Tuning a nanobody against an actinomycete NUDIX hydrolase

The starting design is a 112-residue nanobody modelled on a NUDIX hydrolase from Actinomycetes. The structures and binding effects described here, however plausible, are computed rather than measured.

Target sequence: MKTCDNTSVGIVITDHQGRYLMFDRATFPPGTAPAAGHIDDHGTAEDAGRAEVEEELGLTVTGLTHVTGGWRDNPCRRLPGARSTGHCHEWTVYRAIVTGDLTPSAHETKNVRWITPDALQELADRTVAYAQGRIADAEFEAAPGIERVWMQWLANIAAFNTSPDDLRRVDQLTR

Starting nanobody: EVQLVESGGGLVQAGGSLRLSCVASGISASTLNVAWYRQPPGNERDWVATIAILGTRYADSVKGRFTVSRDNAKNTLYLQMNSLEPEDTATYYCWDIERDIWGQGTLVTVSS

Computed backbone of the complex, before any changes:
Amino acid sequence: MKTCDNTSVGIVITDHQGRYLMFDRATFPPGTAPAAGHIDDHGTAEDAGRAEVEEELGLTVTGLTHVTGGWRDNPCRRLPGARSTGHCHEWTVYRAIVTGDLTPSAHETKNVRWITPDALQELADRTVAYAQGRIADAEFEAAPGIERVWMQWLANIAAFNTSPDDLRRVDQLTR
Amino acid sequence: EVQLVESGGGLVQAGGSLRLSCVASGISASTLNVAWYRQPPGNERDWVATIAILGTRYADSVKGRFTVSRDNAKNTLYLQMNSLEPEDTATYYCWDIERDIWGQGTLVTVSS
Repeated sequence: MKTCDNTSVGIVITDHQGRYLMFDRATFPPGTAPAAGHIDDHGTAEDAGRAEVEEELGLTVTGLTHVTGGWRDNPCRRLPGARSTGHCHEWTVYRAIVTGDLTPSAHETKNVRWITPDALQELADRTVAYAQGRIADAEFEAAPGIERVWMQWLANIAAFNTSPDDLRRVDQLTR
Repeated sequence: EVQLVESGGGLVQAGGSLRLSCVASGISASTLNVAWYRQPPGNERDWVATIAILGTRYADSVKGRFTVSRDNAKNTLYLQMNSLEPEDTATYYCWDIERDIWGQGTLVTVSS
């Protein structure tokens, strides 16, 4: 198991219809998310982003735009790194345009799909409901919403809307 | 230091229009992800609309009447409000989503 390098790159893939290519994570933490990963030895954040899209989805990036980012405490499955408390990451999030045939990694992804804005809003609402205490732990584990850290990044780019207070509640989740 | 300043509020008759401005300083408006909120008198803040680098969204209550835009040359984000109703009376705020920074607000009063 690799050591956490306290970095993350996130890749939001969109189409011309305003849909988002996302999947249910097969790894920890669970939830629906876009492609993401550590920079590791891929070079720049852009290089890592292109590599993650190829590794997780089998697609080639043809356009890449920085859209959001920042420092977040978020769990990951790696060993603690030099900034080891609570697994924290400096995120760089890109919007990508892609080409090629989708060949998802079964190791990392389940249920890869194009999600409409309305469907994404429903997933966000589910995560908010859980953060508000309206969904029990076992019920949420059986059908998670959007992965915790991605709630902030997707809200930043207007993929869905939720209140500032609810975003803070979600950020405070320990799961 | 990033700051947001709203302006353009005032008194308007029902059916009228106003354009609110949110002027950014300390950061380029072209990189901002901003939500407009409004707080009716004696009530909590309600979401109105969001303009982000990749898209826009609107609350159902304002769809078709309100439009968000940005003018990068003026470092300004706009909320164009048409077909105003008395229920639109509120203090309107712009919010930098990423930095959790609010403007001071601008009051819109819609009279019947």

Numbering runs sequentially along each chain, without an antibody scheme. The nanobody's CDR2 spans target strand residues V67 and R95, helix residue I157 and the loop that follows it. CDR1 and CDR3 meet target N156, and CDR3 also reaches T68 and R168. Binder Y37, W95 and W102 gather around target P164, while binder W47 rests on target N161. Each step makes substitutions in the nanobody and compares the result with the current lead, the best design so far.

1. N33→S/R57→K. In CDR1, N33 touches target N156 and hydrogen-bonds to its backbone. In CDR2, R57 hydrogen-bonds to target Q121 and lies against A158 and F160. Swapped into the starting design, the pair boosts predicted binding and becomes the current lead. S33 keeps both interactions with a smaller side chain, K57 gives up the Q121 bond and rests on target A158 and A159, and binder I97 gains contact with target A155. Slimmer residues may let the loops settle better, though neither substitution can be credited alone.

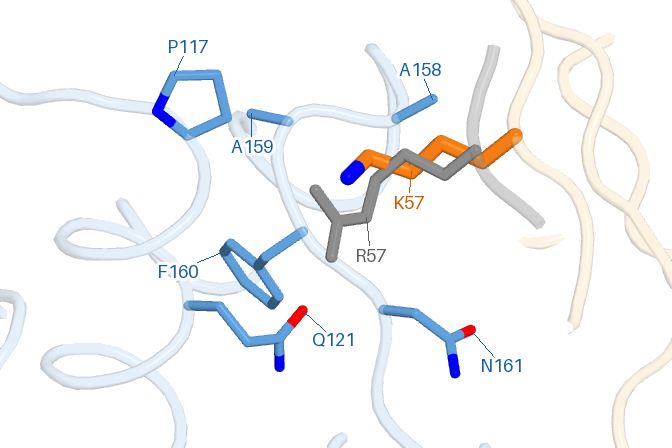
R57→K near target Q121, A158, A159 and F160, with the old side chain gray, the new one orange and target residues blue. Throughout, dashed lines are the polar contacts of just the one model drawn; only those that persist from model to model count as bonds in the text.

2. L54→N/D100→F. L54 in CDR2 nestles against target V67, R95 and I157, and D100 in CDR3 forms a salt bridge with target R168. Per the model, the pair probably lowers affinity sharply. No reliable pose emerges. A hydrophobic contact and a charge pair are removed together, so this step cannot tell which matters.

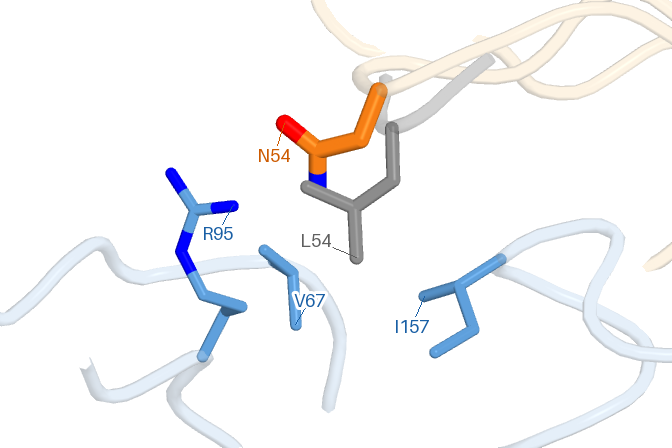
L54→N beside target V67, R95 and I157, with the variant laid onto the earlier design's pose.

3. L54→N. The leucine touching target V67, R95 and I157 now changes on its own. If this substitution is made, the nanobody is expected to bind far worse. Again the model cannot place it confidently, so L54→N is enough to account for step 2. Asparagine is close to leucine in size, but its polar amide probably sheds water at a cost that this largely nonpolar patch cannot repay.

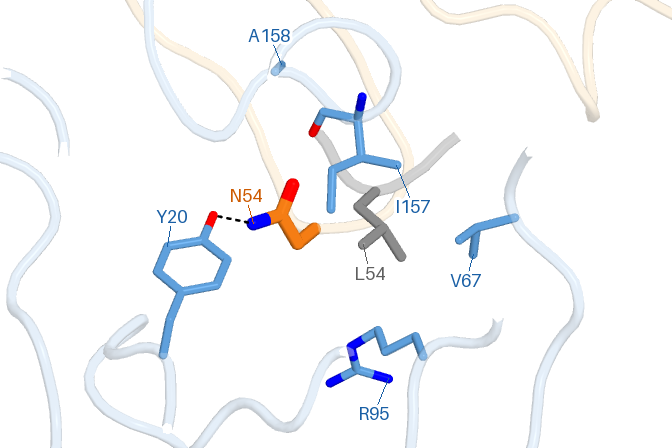
L54→N among target Y20, V67, R95, I157 and A158.

4. L32→I/L54→V. L32 in CDR1 has no lasting contact with the target, while L54 spans target V67, R95 and I157. This variant is predicted to be a weaker binder than the current lead. I32 also stays clear, and V54 reaches only V67. Binder K57 and I97 lose their packing, although T50 gains some on target A158. Valine is hydrophobic but probably too short, with a contribution from I32 still possible.

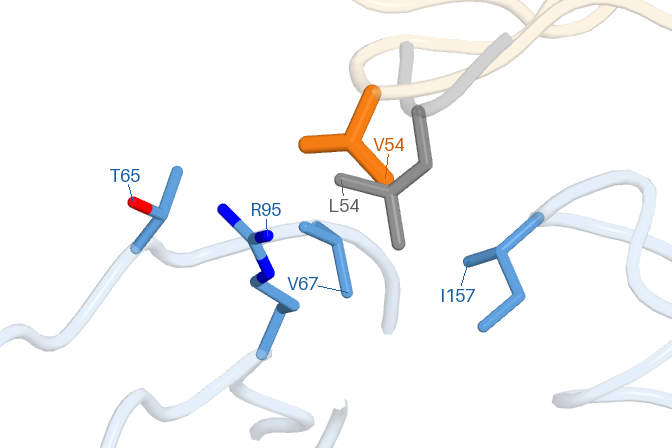
L54→V with target T65, V67, R95 and I157.

5. S33→F/L54→T. S33 bonds to the backbone of target N156, and L54 sits on the V67, R95 and I157 patch. The variant shows much poorer predicted binding. Its pose is uncertain, but chemistry suggests two problems: phenylalanine is bulky and lacks serine's hydroxyl, and threonine is shorter and more polar than leucine.

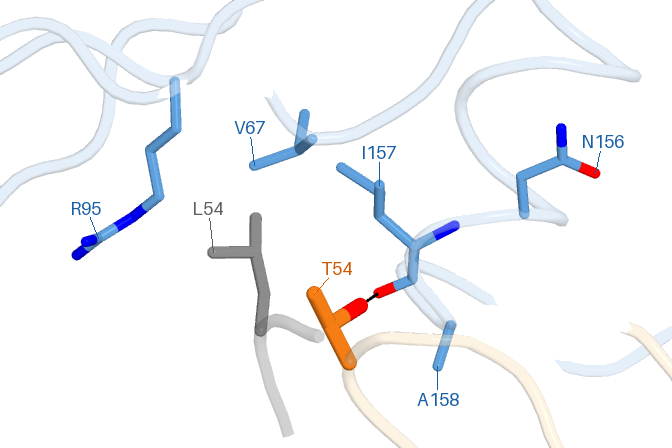
L54→T near target V67, R95 and I157.

6. T50→I/E98→L. T50 in CDR2 only grazes target A158 and N161, and E98 in CDR3 leans on target N156. Swapped into the current lead, the pair severely impairs modelled binding. No dependable pose is found. Both substitutions remove hydrogen-bonding groups near polar target residues, which may be the trouble, but their effects cannot be separated.

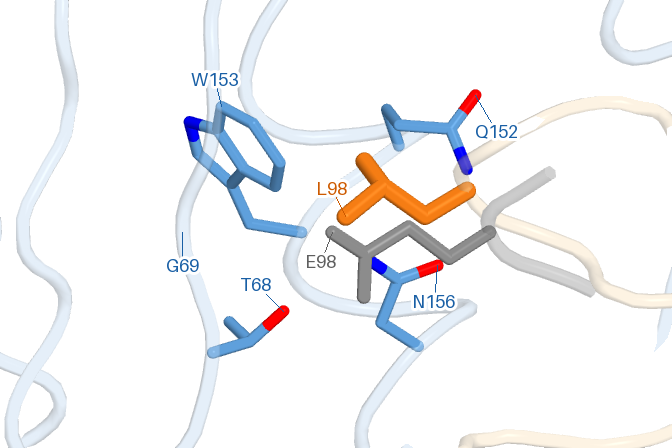
E98→L near target T68, G69, Q152 and N156.

7. S33→I/D100→E. S33 hydrogen-bonds to the target N156 backbone, and D100 pairs with target R168. Per the model, these substitutions probably cause a large drop in affinity. The nanobody shifts. I33 touches N156 without the hydrogen bond, E100 finds no stable partner, and binder I97, E98 and W102 lose contacts. Keeping a charge evidently does not guarantee keeping a salt bridge, although either substitution could drive the movement.

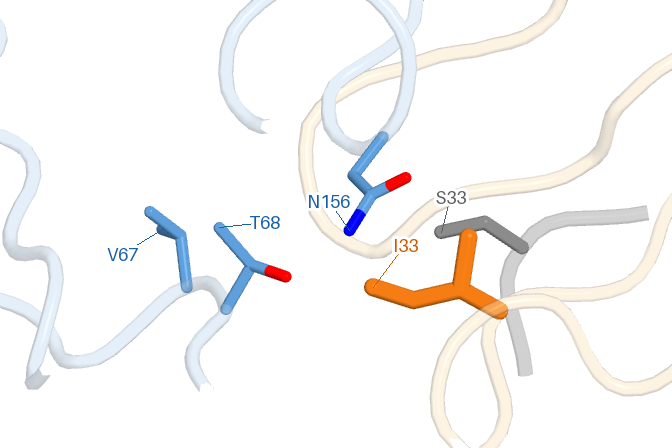
S33→I beside target V67, T68 and N156.

8. G55→N/D100→F. G55 in CDR2 just brushes target A158, while D100 holds its salt bridge to target R168. If both substitutions are made, the nanobody is expected to bind better, and this becomes the current lead. N55 hydrogen-bonds to target Y20 and the I157 backbone and rests on A158. F100 lies across target P164, L167 and R168. An amide in place of glycine and a ring on a helical surface are both plausible gains, and their shares are unknown. The salt bridge, at least, appears dispensable.

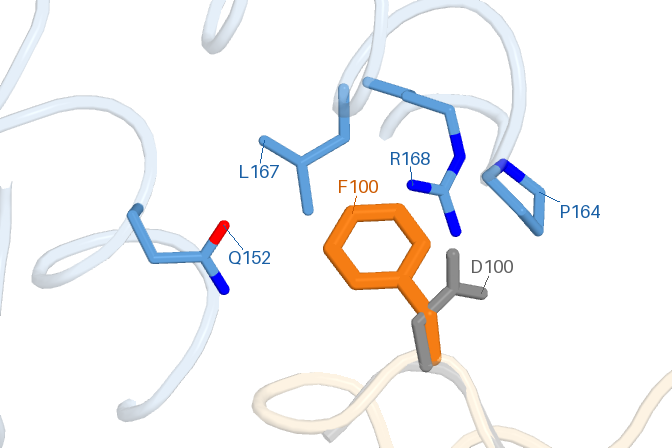
D100→F with target Q152, P164, L167 and R168.

9. L54→Q/N55→H. L54 contacts target V67, R95 and I157, and its neighbour N55 bonds to target Y20 and the I157 backbone. This variant is predicted to be a far weaker binder than the current lead. The model settles on no trustworthy pose. Glutamine brings an amide to the nonpolar patch, as in step 3, and histidine may not reproduce asparagine's bonding geometry.

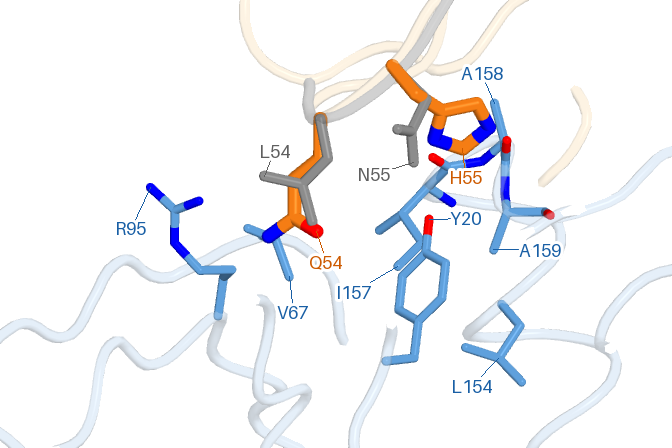
L54→Q/N55→H near target Y20, V67, R95, I157 and A158, with the variant laid onto the earlier design's pose.

10. K57→N. In the current lead, K57 only skims target A158, A159 and F160. The variant shows essentially unchanged predicted binding, and lysine stays. N57 hydrogen-bonds to the A158 backbone with no clear benefit, which suggests that this position does not need a positive charge.

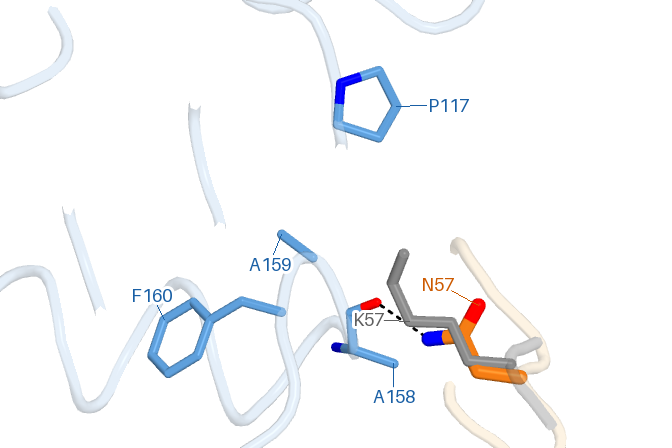
K57→N beside target P117, A158, A159 and F160.

11. S33→H/I97→L. S33 bonds to the target N156 backbone. I97 in CDR3 touches target A155 and uses its own backbone to hydrogen-bond to target Q152. Swapped into the current lead, the pair greatly impairs predicted binding. Yet L97 keeps both interactions, H33 retains N156 while adding target T68 and a bond to the V67 backbone, and binder E98 bonds to T68. The contacts do not explain the loss, though every bulky replacement tried at 33 accompanies a large decline.

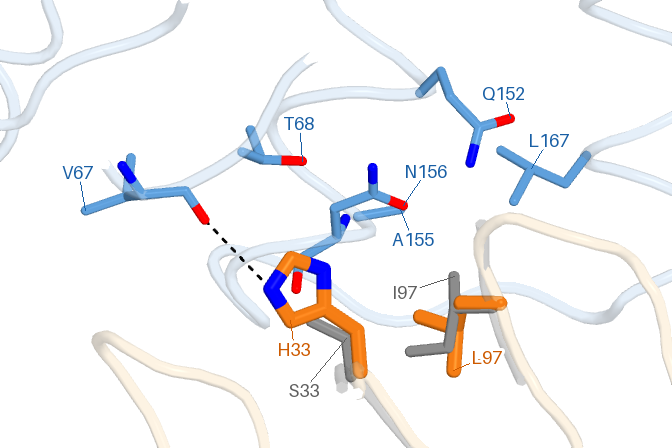
S33→H/I97→L with target V67, T68, Q152, A155 and N156.

12. I97→P/F100→E. I97 engages target Q152 and A155, and F100 covers target P164, L167 and R168. Per the model, the pair probably lowers affinity a great deal. P97 keeps the backbone bond but loses A155, and binder S33 no longer packs against target N156. E100 leaves the helical surface for a salt bridge with target R72. That bridge apparently cannot offset the lost packing, and proline may also constrain CDR3.

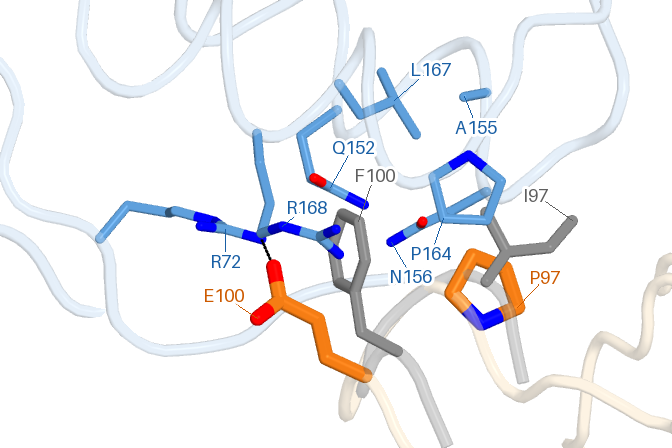
I97→P/F100→E with target R72, Q152, A155, P164, L167 and R168.

13. L54→W/K57→N. L54 lies on target V67, R95 and I157, while K57 is in slight contact with the target loop from A158 to F160. If both substitutions are made, the nanobody is expected to bind much worse. W54 touches the same residues as leucine, and N57 again bonds to the A158 backbone. Since K57→N alone is neutral, tryptophan is the likely cause. The contacts do not show why, but its large ring may fit poorly.

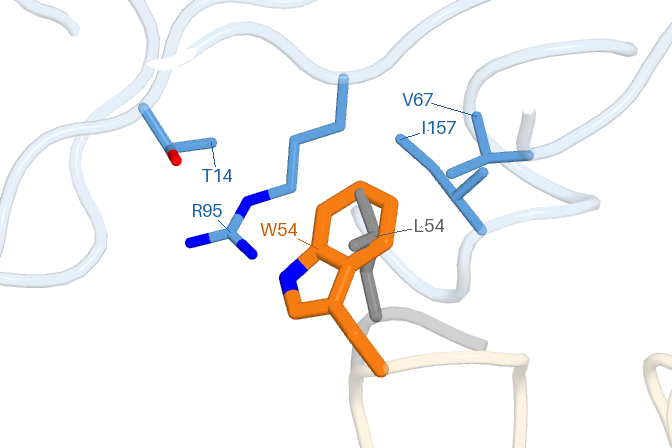
L54→W with target T14, V67, R95 and I157.

14. E98→N. In the current lead, E98 leans on target N156 without a hydrogen bond. This variant is predicted to be a stronger binder and becomes the current lead. N98 keeps that contact and hydrogen-bonds to both N156 and the backbone of target G69, linking helix and strand. Binder K57 also gains a bond to the target A158 backbone. An amide can donate as well as accept hydrogen bonds, which probably suits this spot better than glutamate or the leucine of step 6.

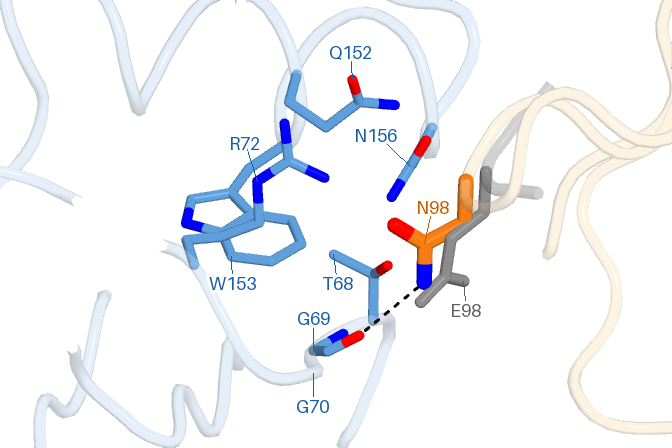
E98→N near target T68, G69, Q152 and N156.

15. I97→Y. I97 rests on target A155, with its backbone bonded to target Q152. The variant shows poorer predicted binding. Y97 keeps both interactions and extends onto target N156, while binder N98 loses its packing there. The larger ring may crowd its neighbour.

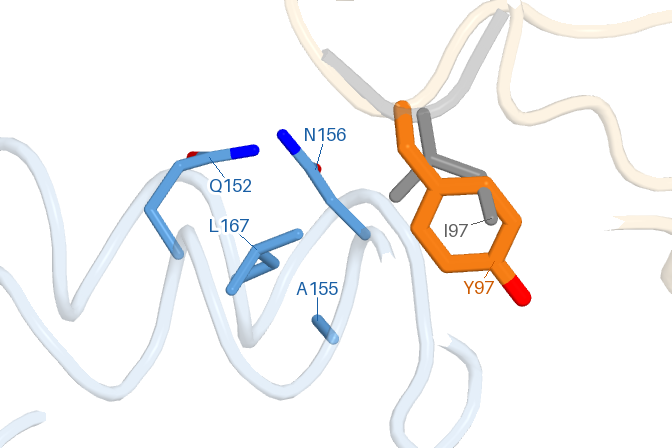
I97→Y beside target Q152, A155, N156 and L167.

16. A52→P/L54→G. A52 in CDR2 touches target I157, which L54 also contacts along with V67 and R95. Swapped into the current lead, the pair drastically impairs modelled binding. The nanobody has no convincing placement. Glycine removes the leucine side chain entirely, and proline may also reshape the loop.

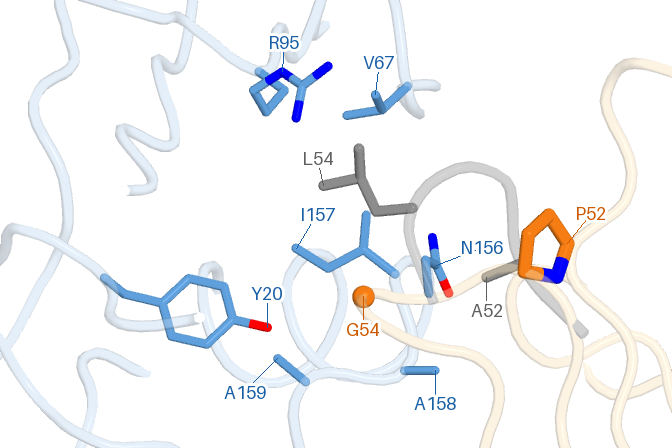
A52→P/L54→G near target V67, R95 and I157, with the variant laid onto the earlier design's pose.

17. L54→R. L54 still occupies the patch formed by target V67, R95 and I157. Per the model, arginine probably lowers affinity steeply. The pose is again unreliable. A long, positively charged side chain is likely a poor match both for the nonpolar surface and for target R95.

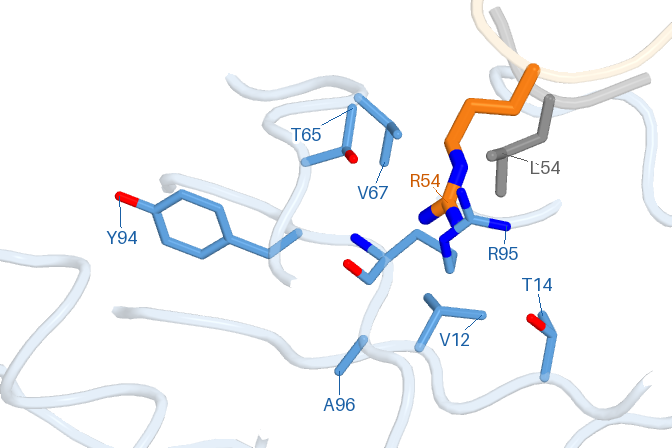
L54→R near target T65, V67, Y94 and R95, with the variant laid onto the earlier design's pose.

The best design is the lead from step 14, carrying N33→S/G55→N/R57→K/E98→N/D100→F. Its interface is modelled with confidence, and it is predicted to bind far better than the starting design.

Final nanobody: EVQLVESGGGLVQAGGSLRLSCVASGISASTLSVAWYRQPPGNERDWVATIAILNTKYADSVKGRFTVSRDNAKNTLYLQMNSLEPEDTATYYCWDINRFIWGQGTLVTVSS

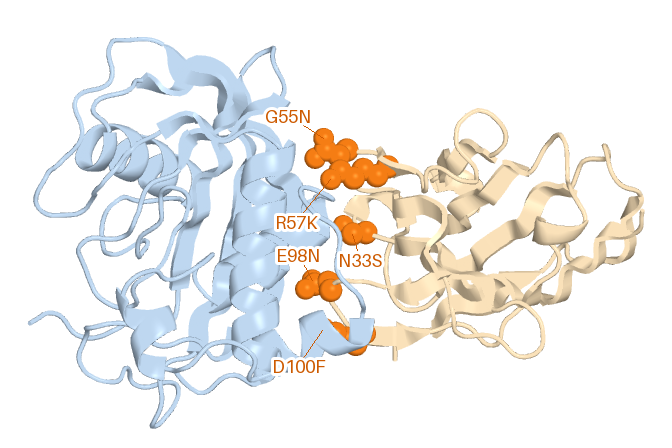
The whole final complex, with the target pale blue, the binder pale orange and side chains that differ from the start as orange spheres.

Against this target, the predictions favor leucine at binder position 54, set against target V67, R95 and I157. Every variant with a smaller, larger, polar or charged residue there fares worse. Around it, they favor compact hydrogen-bonding side chains: S33 for the target N156 backbone, N55 for Y20 and the I157 backbone, and N98 for G69 and N156. Of these, only N98 is shown to help on its own.

The target's helices are best matched in the models by nonpolar packing, with binder I97 on A155, F100 on L167 and R168, and the untested Y37, W95 and W102 around P164. Binder position 57 accepts lysine or asparagine. The predictions argue against replacing L54 or putting tyrosine at 97. More tentatively, because the evidence comes from paired substitutions, they also disfavor bulk at 33, leucine at 98 and glutamate at 100.